The target is a putative dehydrogenase from Klebsiella, possibly a single domain of it.

Target sequence: MTIAFIGFGEAGGILAADLAREHAVTMWDCKLNGPAREAMGKKARDSRVQVGNSLAQALEGATLVFSTVTAVRR

Starting antibody Fv, numbered sequentially along each chain: VH: EVQLLESGPGLVKPSQTLSLTCTVSGGSVSRSIFYWSWIRQHPGKGLEWIGYIDYDGSTNYNPSLKSRVAMSVDTSKNQFSLTLSSVTAADTAVYYCARLLKELPLFEIWGQGTLVTVSS VL: DIQMTQSPSSLSASVGDRVTIACRASQSIGGELNWYQQKPGKAPKLLIYAYDNLMSGVPSRFSGSGSGTDFTLTISSVRPEDFATYFCQQGYSSPYTFGQGTKVDIK

Here is the predicted structure of the unmutated complex.
């Protein structure tokens, strides 16, 4: 199963890392366009989560999508 | 690169059926994470969502249009289509097809739009 | 149905001005608010998703904020290429609905 994970904050990072134990996971976060890129990239790599190049690229090949907007919307 | 393109007659007579097809290129209509949608815009006005279709043929229509709308998908041609019956001048608009991401309902990729005029 | 109301309907700005566009939902939509830019004769283009997430290639002068019912699109220093019509859209429940649009013109 190939999963795209949209939003890679604290909650999203934990969920994506857990899914990456059993599935191919690519994440995207708009903060990758800014100063958090290196730290966020390291966190993803440490959890075996692939770093997307854009929203569209992260969706390429995905059969399932999760987002932290859904998880953190209140 | 995924592209969407609308096609169909630009002029339709009142009481007839408006029929449009969207051709998807550079990607597949058979993607489980997307719905395939139609949206229209009257000149100088806002956008109105018409509905969507999934590649398995299941649909969801705007209640305001539901009695006149039908959508279909042809996965072998990588196309999806819209019909709108019993048209009036009020149905004159630019019609867009768009790829709708299921998870964050958003319209990610749009066709260029096609003007459909309802006139005698 | 969730109705989306934008304000103002139009505005004039000079290059370099800060531009702020409001979008209000008739009920809470959480953070499921998207912003689109449309130039004359063109299809709308997605700028911001989930109220504050910029699409790649969108200049950093664009930002989104808000939650629940009240959302704002801000252009910190407007450029000539930013003169367009902007739409908000809720993704919370069908029927999906758009604001009526805000036209941003050169003063």
């Amino acid at each position: 199963m190939t999963i795209a994970f949209i939003g890679f904050g604290e909650a999203g990072g934990i969920l994506a890392a857990d899914l990456a134990r059993e599935h191919a996971v690519t994440m995207w976060d708009c903060k990758l366009n800014g100063p958090a890129r290196e730290a966020m990239g390291k966190k993803a790599r440490d959890s075996r989560v692939q770093v997307g190049n854009s929203l569209a690229q992260a969706l390429e090949g995905a059969t399932l999508v999760f987002s932290t907007v859904t998880a953190v919307r209140r | 690169e995924v592209q969407l393109l609308e096609s169909g007659p630009g002029l339709v007579k009142p009481s007839q059926t408006l029929s449009l097809t969207c051709t998807v290129s550079g990607g597949s209509v058979s993607r489980s994470i997307f719905y395939w949608s139609w949206i229209r815009q009257h000149p100088g006005k806002g956008l109105e969502w018409i509905g969507y279709i999934d590649y398995d043929g299941s649909t969801n229509y705007n209640p305001s249009l539901k009695s006149r709308v039908a959508m279909s998908v042809d996965t072998s041609k990588n196309q999806f289509s819209l019909t709108l019956s019993s048209v009036t001048a009020a149905d004159t608009a630019v019609y867009y097809c768009a790829r709708l991401l299921k998870e964050l309902p958003l319209f990610e990729i749009w066709g260029q739009g096609t003007l459909v005029t309802v006139s005698s | 149905d969730i109705q989306m109301t934008q304000s103002p309907s139009s505005l004039s700005a000079s290059v370099g001005d800060r531009v702020t566009i409001a979008c209000r939902a008739s009920q809470s939509i959480g953070g499921e608010l998207n912003w689109y830019q449309q130039k004359p004769g063109k299809a709308p283009k997605l700028l911001i998703y989930a109220y504050d997430n910029l699409m790649s290639g969108v200049p950093s002068r664009f930002s989104g904020s808000g939650s629940g019912t009240d959302f704002t699109l801000t252009i910190s220093s407007v450029r000539p290429e930013d003169f367009a019509t902007y739409f908000c859209q809720q993704g919370y429940s069908s029927p999906y609905t758009f604001g009526q649009g805000t036209k941003v013109d050169i003063k």

All structures and binding effects described here are computed, and however plausible, none has been measured.

The first design carries light Y49W/D52Q/S56R. Framework Y49 rests against target I6 and L55 and hydrogen-bonds to W28, while in CDR-L2, D52 grazes target C30 and S56 lies loosely beside W28, N33, N53 and S54. The predicted binding outlook is strongly negative. No reliable complex emerges. Tryptophan is bulkier than tyrosine and lacks its hydroxyl, which may matter, but any of the mutations could be responsible.

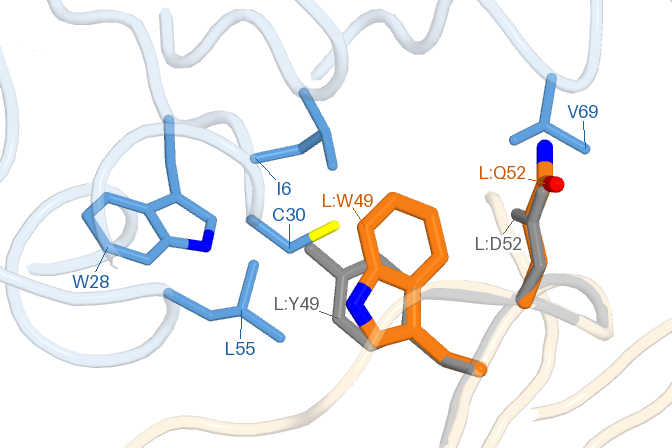
Light Y49W/D52Q laid onto the parent pose near target I6, W28, C30, L55 and V69, with old side chains gray, new ones orange and target residues blue. Here and below, any dashes link polar atoms that lie close in one sampled model; a bond that most other predictions lack is treated as absent in the text.

The second design combines heavy R31Y/L101K with light Y49F. Heavy R31, in CDR-H1, hydrogen-bonds to the backbone of target L59 and A62, heavy L101, in CDR-H3, leans on L59, and light Y49 contacts I6, W28 and L55. The variant looks like a much worse binder than the parent sequence in the prediction. Its placement is uncertain. Removing the guanidinium and hydroxyl groups while putting a charge beside a leucine could each be costly.

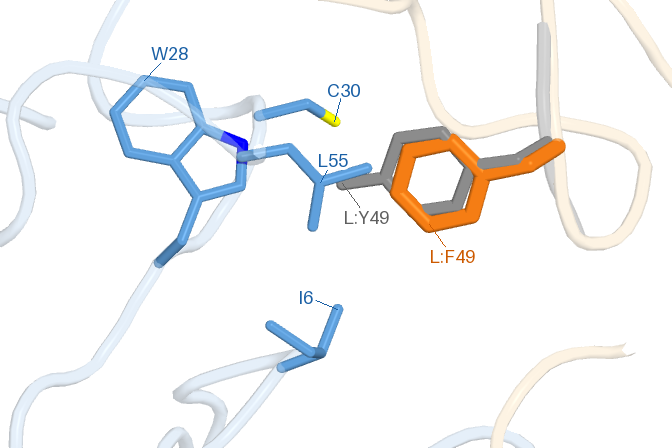
Light Y49F laid onto the parent pose, with target I6, W28, C30 and L55.

Next comes heavy L101F/E103L with light G31N. Besides the contact of heavy L101 with target L59, heavy E103 lies along the target strand at V65, F66 and S67 and hydrogen-bonds to the S67 backbone. Light G31, in CDR-L1, has no persistent contact. The computed effect on binding is highly unfavorable. No binding mode is resolved. Leucine cannot reproduce the glutamate's hydrogen bond and phenylalanine may crowd L59, although these effects are not separated.

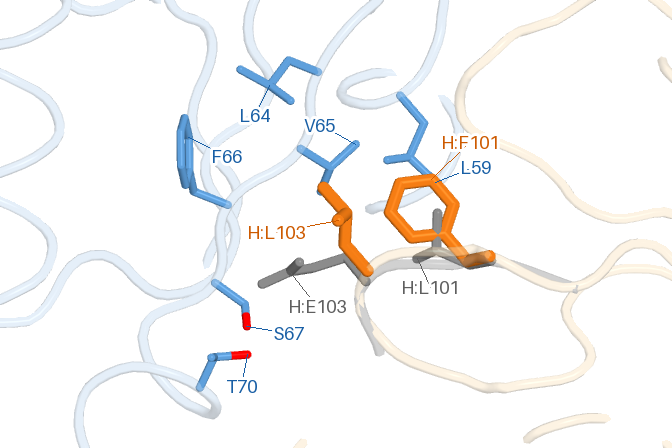
Heavy L101F/E103L laid onto the parent pose, with target L59, L64, V65, F66, S67 and T70.

Heavy L101E alone replaces the leucine that meets L59 on a target helix. The outlook for binding is predicted to be sharply negative. The model cannot place the antibody with confidence. A carboxylate pressed against a hydrocarbon side chain would lose water without gaining a partner, so this position probably needs to be nonpolar.

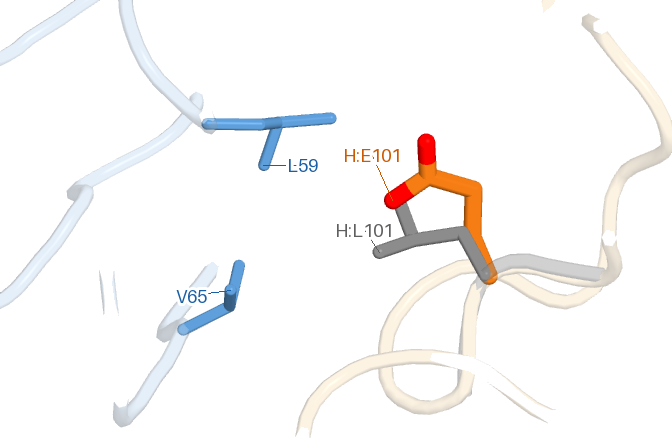
Heavy L101E laid onto the parent pose, with target L59 and V65.

The fifth design joins heavy R31W to light G31D/S56Q. Heavy R31 bonds to the backbone of target L59 and A62, light G31 makes no regular contact, and light S56 only skims target W28, N33, N53 and S54. This variant is modelled as a far weaker binder than the parent sequence. It has no dependable pose. An indole is unlikely to match arginine's reach toward backbone carbonyls, but the light mutations may also contribute.

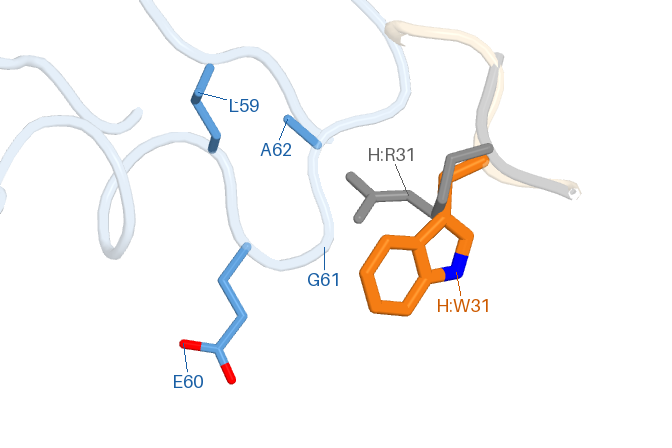
Heavy R31W laid onto the parent pose, with target L59, E60, G61 and A62.

Heavy E108D with light L54K/S56G alters the rim of the interface. Heavy E108, in CDR-H3, brushes target A56 and L59, light L54 brushes C30 and N33, and light S56 sits lightly against W28, N33, N53 and S54. The mutations have essentially no predicted effect on binding, and the parent sequence is retained. Heavy D108 still grazes target L59, light K54 keeps the same faint contacts, and light G56 stays near N33. Exchanging one marginal contact for another apparently costs little.

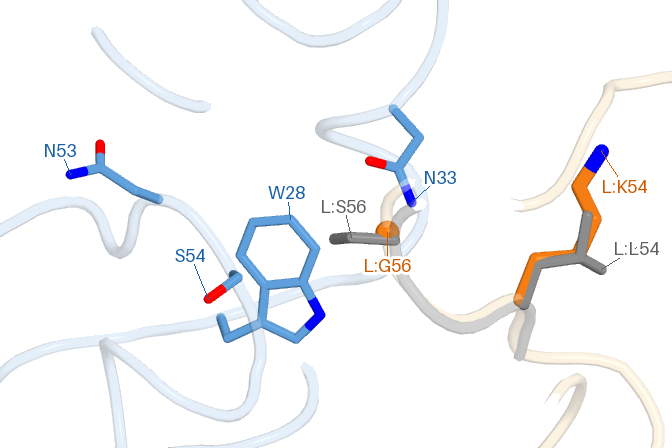
Light L54K/S56G, with target W28, N33, N53 and S54.

Heavy E103F substitutes the glutamate that runs along target V65, F66 and S67 and bonds to the S67 backbone. Its computed binding outlook is very poor. No convincing complex forms. Although the neighboring target side chains are largely hydrophobic, the strand also presents polar backbone groups, which may suit a slender, polar-tipped side chain better than a rigid ring.

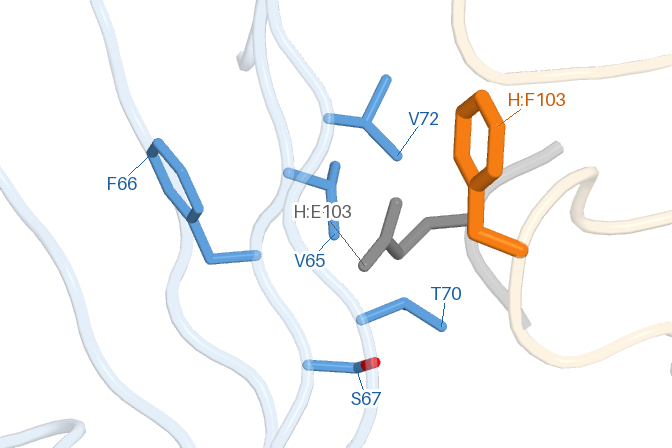
Heavy E103F, with target V65, F66, S67, T70 and V72.

Heavy E108L replaces the glutamate that makes only glancing contact with target A56 and L59. The variant looks like a better binder in the prediction and becomes the parent sequence. Heavy L108 now packs against target A56, and elsewhere light S56 gains a hydrogen bond to target N33. Leucine plausibly complements this nonpolar helical surface better than an acid does, consistent with the lack of any gain in the design containing aspartate here.

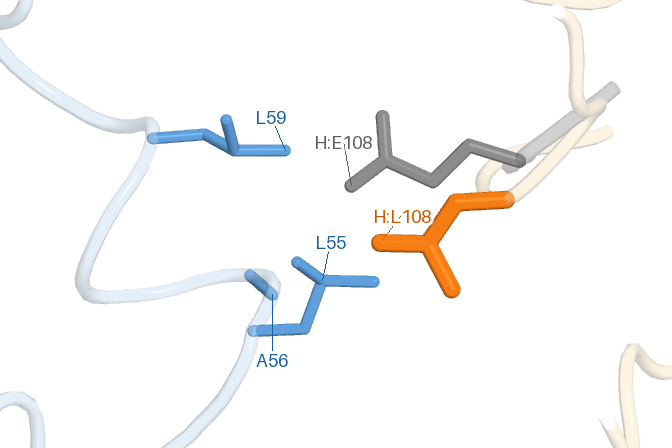
Heavy E108L, with target L55, A56 and L59.

Heavy L101F, now on its own, changes the leucine lying against target L59. Its predicted effect on binding is strongly unfavorable. The complex is no longer well defined. Since both glutamate and phenylalanine are poorly tolerated, nonpolar character alone seems insufficient, and the site probably also selects for the size and shape of leucine.

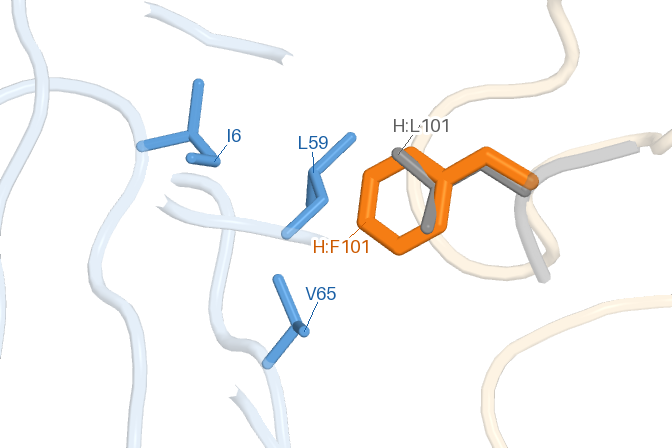
Heavy L101F, with target I6, L59 and V65.

Light Y49V shortens the framework residue that hydrogen-bonds to target W28 and rests on L55. The modelled binding outlook is negative. Light V49 hardly reaches target L55. Light S56 trades its bond to target N33 for bonds to W28 and the N53 backbone and a contact with S54, while heavy L104 loses its contact with target V69. These rearrangements apparently do not make up for the tyrosine's ring and hydroxyl.

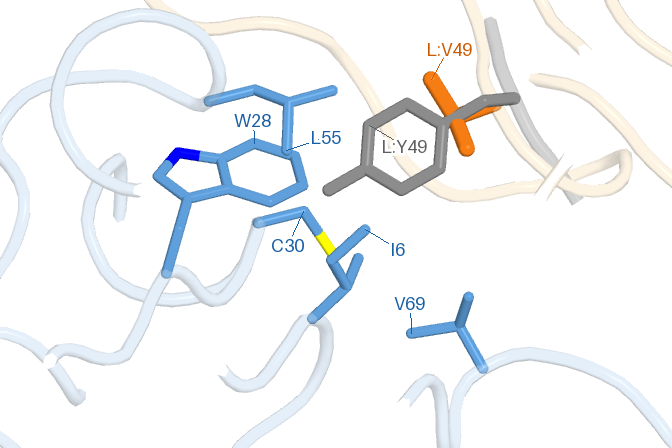
Light Y49V, with target I6, W28, C30, L55 and V69.

Heavy L104W enlarges a CDR-H3 residue that sits against target I6 and V69. The variant is expected to bind far more weakly than the parent sequence. No trustworthy pose is obtained. The likeliest explanation is steric, with an indole too large for the space between these aliphatic side chains.

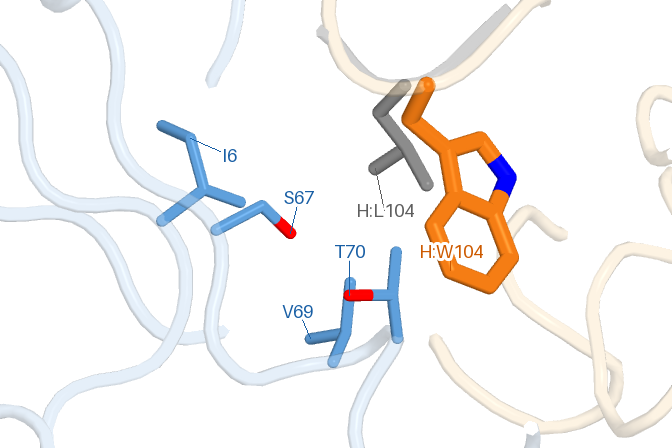
Heavy L104W, with target I6, S67, V69 and T70.

Heavy E103G removes a side chain that, in the current parent sequence, lies along target V65, F66 and S67 without the earlier backbone hydrogen bond. The change is computed to be very unfavorable for binding. Heavy G103 keeps no lasting contact with the target. Lost packing and a more flexible loop are both plausible causes. Together with E103F, this suggests that the strand needs a side chain of about glutamate's length and shape.

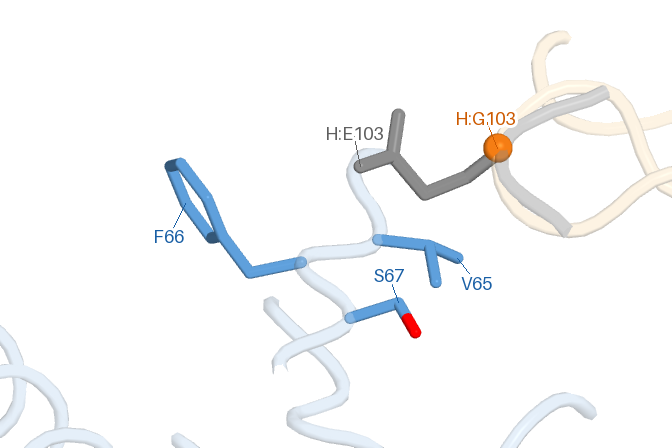
Heavy E103G, with target V65, F66 and S67.

Another design combines heavy S32G/L104I with light Y51F. Heavy S32 hydrogen-bonds to the backbone of target T63, heavy L104 contacts I6 and V69, and light Y51 lies on V72 and bonds to the R73 backbone. The predicted binding outlook is positive, and all three mutations pass into the parent sequence. Heavy G32 and light F51 make no steady contacts, whereas heavy I104 keeps target I6 and V69 and adds S67 and T70. Isoleucine's branching may fit this surface better, but no variant isolates it, so the gain belongs to the combination.

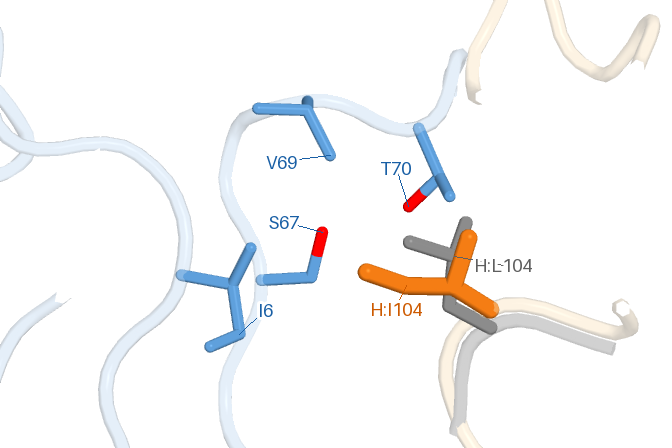
Heavy L104I, with target I6, S67, V69 and T70.

Heavy R31K is paired with light G91S/Y92K. Heavy R31 now forms a salt bridge with target E60 alongside its backbone bonds to L59 and A62. In CDR-L3, G91 grazes target R73, and Y92 packs against it and bonds to it through its own backbone. The variant looks like a considerably worse binder than the parent sequence in the model. Heavy K31 only touches target E60 and bonds to its backbone, and both new light residues disengage. Heavy L108 leaves target A56 and light E32 stops packing against R73, although heavy E103 regains its bond to the S67 backbone. Lysine may be unable to replace arginine's branched donor group, and light K92 may repel target R73, but their shares are unknown.

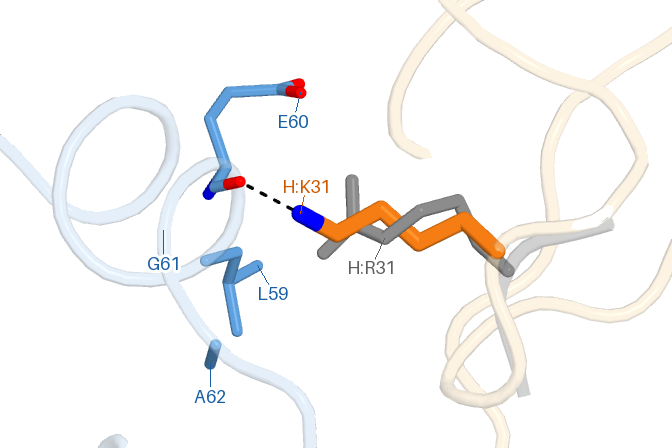
Heavy R31K, with target L59, E60, G61 and A62.

Heavy I33V is combined with light Y49Q/G91L. Heavy I33, in CDR-H1, is nestled against target L59, A62, T63, L64 and V65. Light Y49 engages target W28 and L55, and light G91 just reaches R73. The predicted effect on binding is markedly unfavorable. The antibody finds no clear placement. Valine could underfill its site, glutamine lacks an aromatic face and leucine adds bulk, leaving the cause ambiguous.

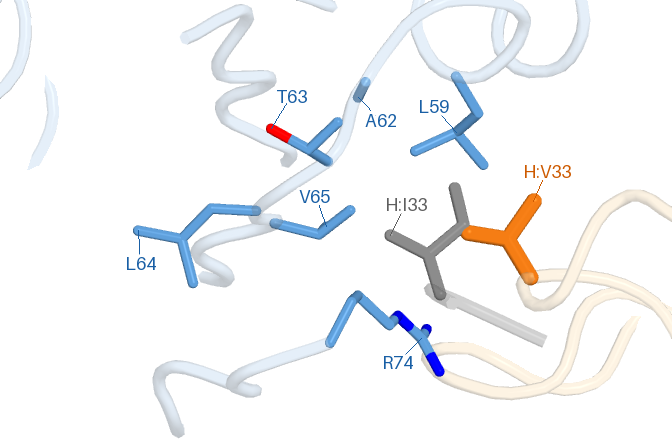
Heavy I33V, with target L59, A62, T63, L64, V65 and R74.

Light Y49H puts a different ring in place of the tyrosine that bonds to target W28 and covers L55. The computed binding outlook is strongly negative. No pose can be assigned reliably. Histidine is shorter and more polar, and probably cannot serve both contacts. The contacts do not explain why it fares worse than valine.

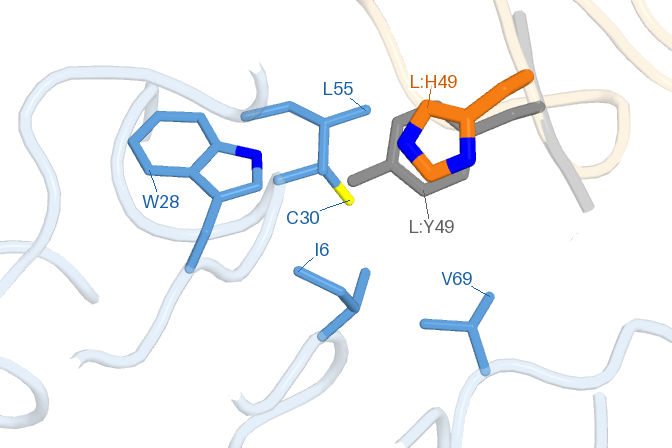
Light Y49H, with target I6, W28, C30, L55 and V69.

Heavy R99K accompanies light N53D/S56A. Heavy R99, in CDR-H3, forms a salt bridge with target E60, light N53 rests on target C30, and light S56 hydrogen-bonds to target N33. The variant is predicted to be a much poorer binder than the parent sequence. Heavy K99 loses the salt bridge, light A56 merely skims target S54, and heavy L108 comes away from target A56, while light D53 stays on C30. The lost polar interactions are a reasonable explanation, though no single mutation can be blamed.

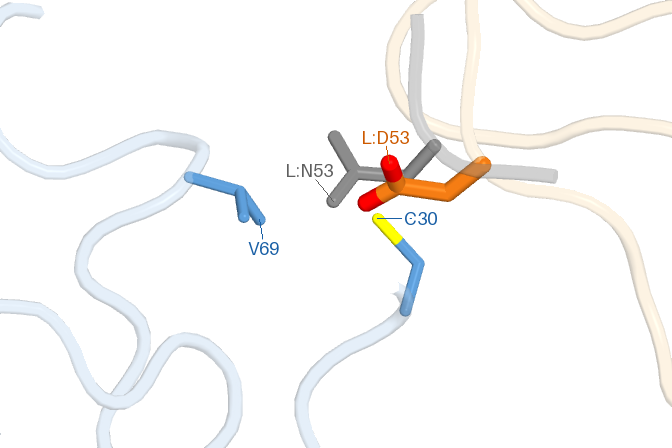
Light N53D, with target C30 and V69.

Light G91L, taken alone, adds a side chain to the glycine that only brushes target R73. The modelled effect on binding is highly unfavorable. No credible complex results. So slight a contact does not account for this, and the cause may be internal, with leucine distorting CDR-L3 or crowding neighboring loops.

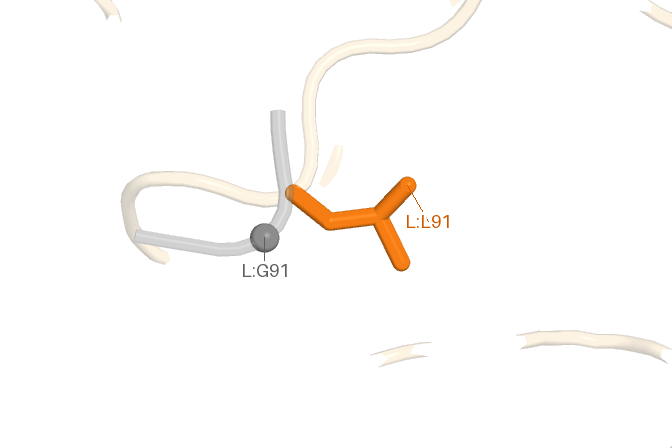
Light G91L, with no target residue close enough to be drawn.

The best design overall carries heavy S32G/L104I/E108L and light Y51F. It is predicted to bind far better than the starting antibody, although its modelled interface is only moderately certain.

Final sequence: VH: EVQLLESGPGLVKPSQTLSLTCTVSGGSVSRGIFYWSWIRQHPGKGLEWIGYIDYDGSTNYNPSLKSRVAMSVDTSKNQFSLTLSSVTAADTAVYYCARLLKEIPLFLIWGQGTLVTVSS VL: DIQMTQSPSSLSASVGDRVTIACRASQSIGGELNWYQQKPGKAPKLLIYAFDNLMSGVPSRFSGSGSGTDFTLTISSVRPEDFATYFCQQGYSSPYTFGQGTKVDIK

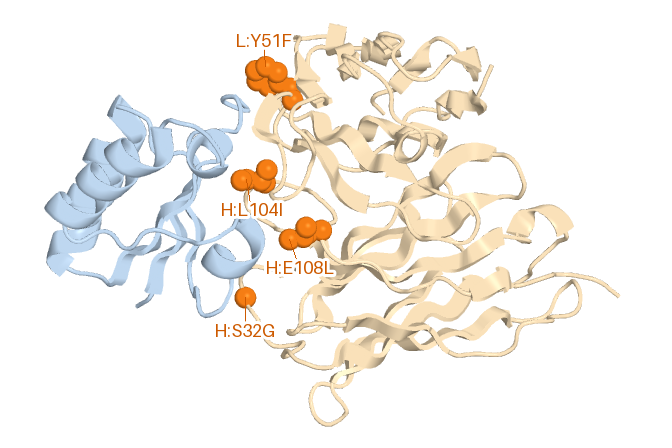
The whole final complex, with the target pale blue, the antibody pale orange and side chains that differ from the start as orange spheres.

Against this target, the predictions favor closely fitted aliphatic side chains on the hydrophobic surface. Heavy I33, F34 and L101 gather around target L59, with leucine preferred at 101 over an acid or a ring. Heavy I104 covers target I6, S67, V69 and T70, and leucine at heavy 108, against target A56, is the only gain traced to a single mutation. Heavy E103 is favored along the target strand from V65 to S67. Light Y49 supplies both a ring for target L55 and a hydrogen bond to W28, with light A50, N53 and M55 packing nearby.

Around this core, the predictions favor arginines at heavy 31 and 99 facing target E60, and light E32 and Y92 beside target R73, although the evidence comes from contacts and combined mutations. They argue against charge at heavy 101, large aromatics at heavy 101, 103 or 104, glycine at heavy 103, replacement of light Y49 and added bulk at light G91.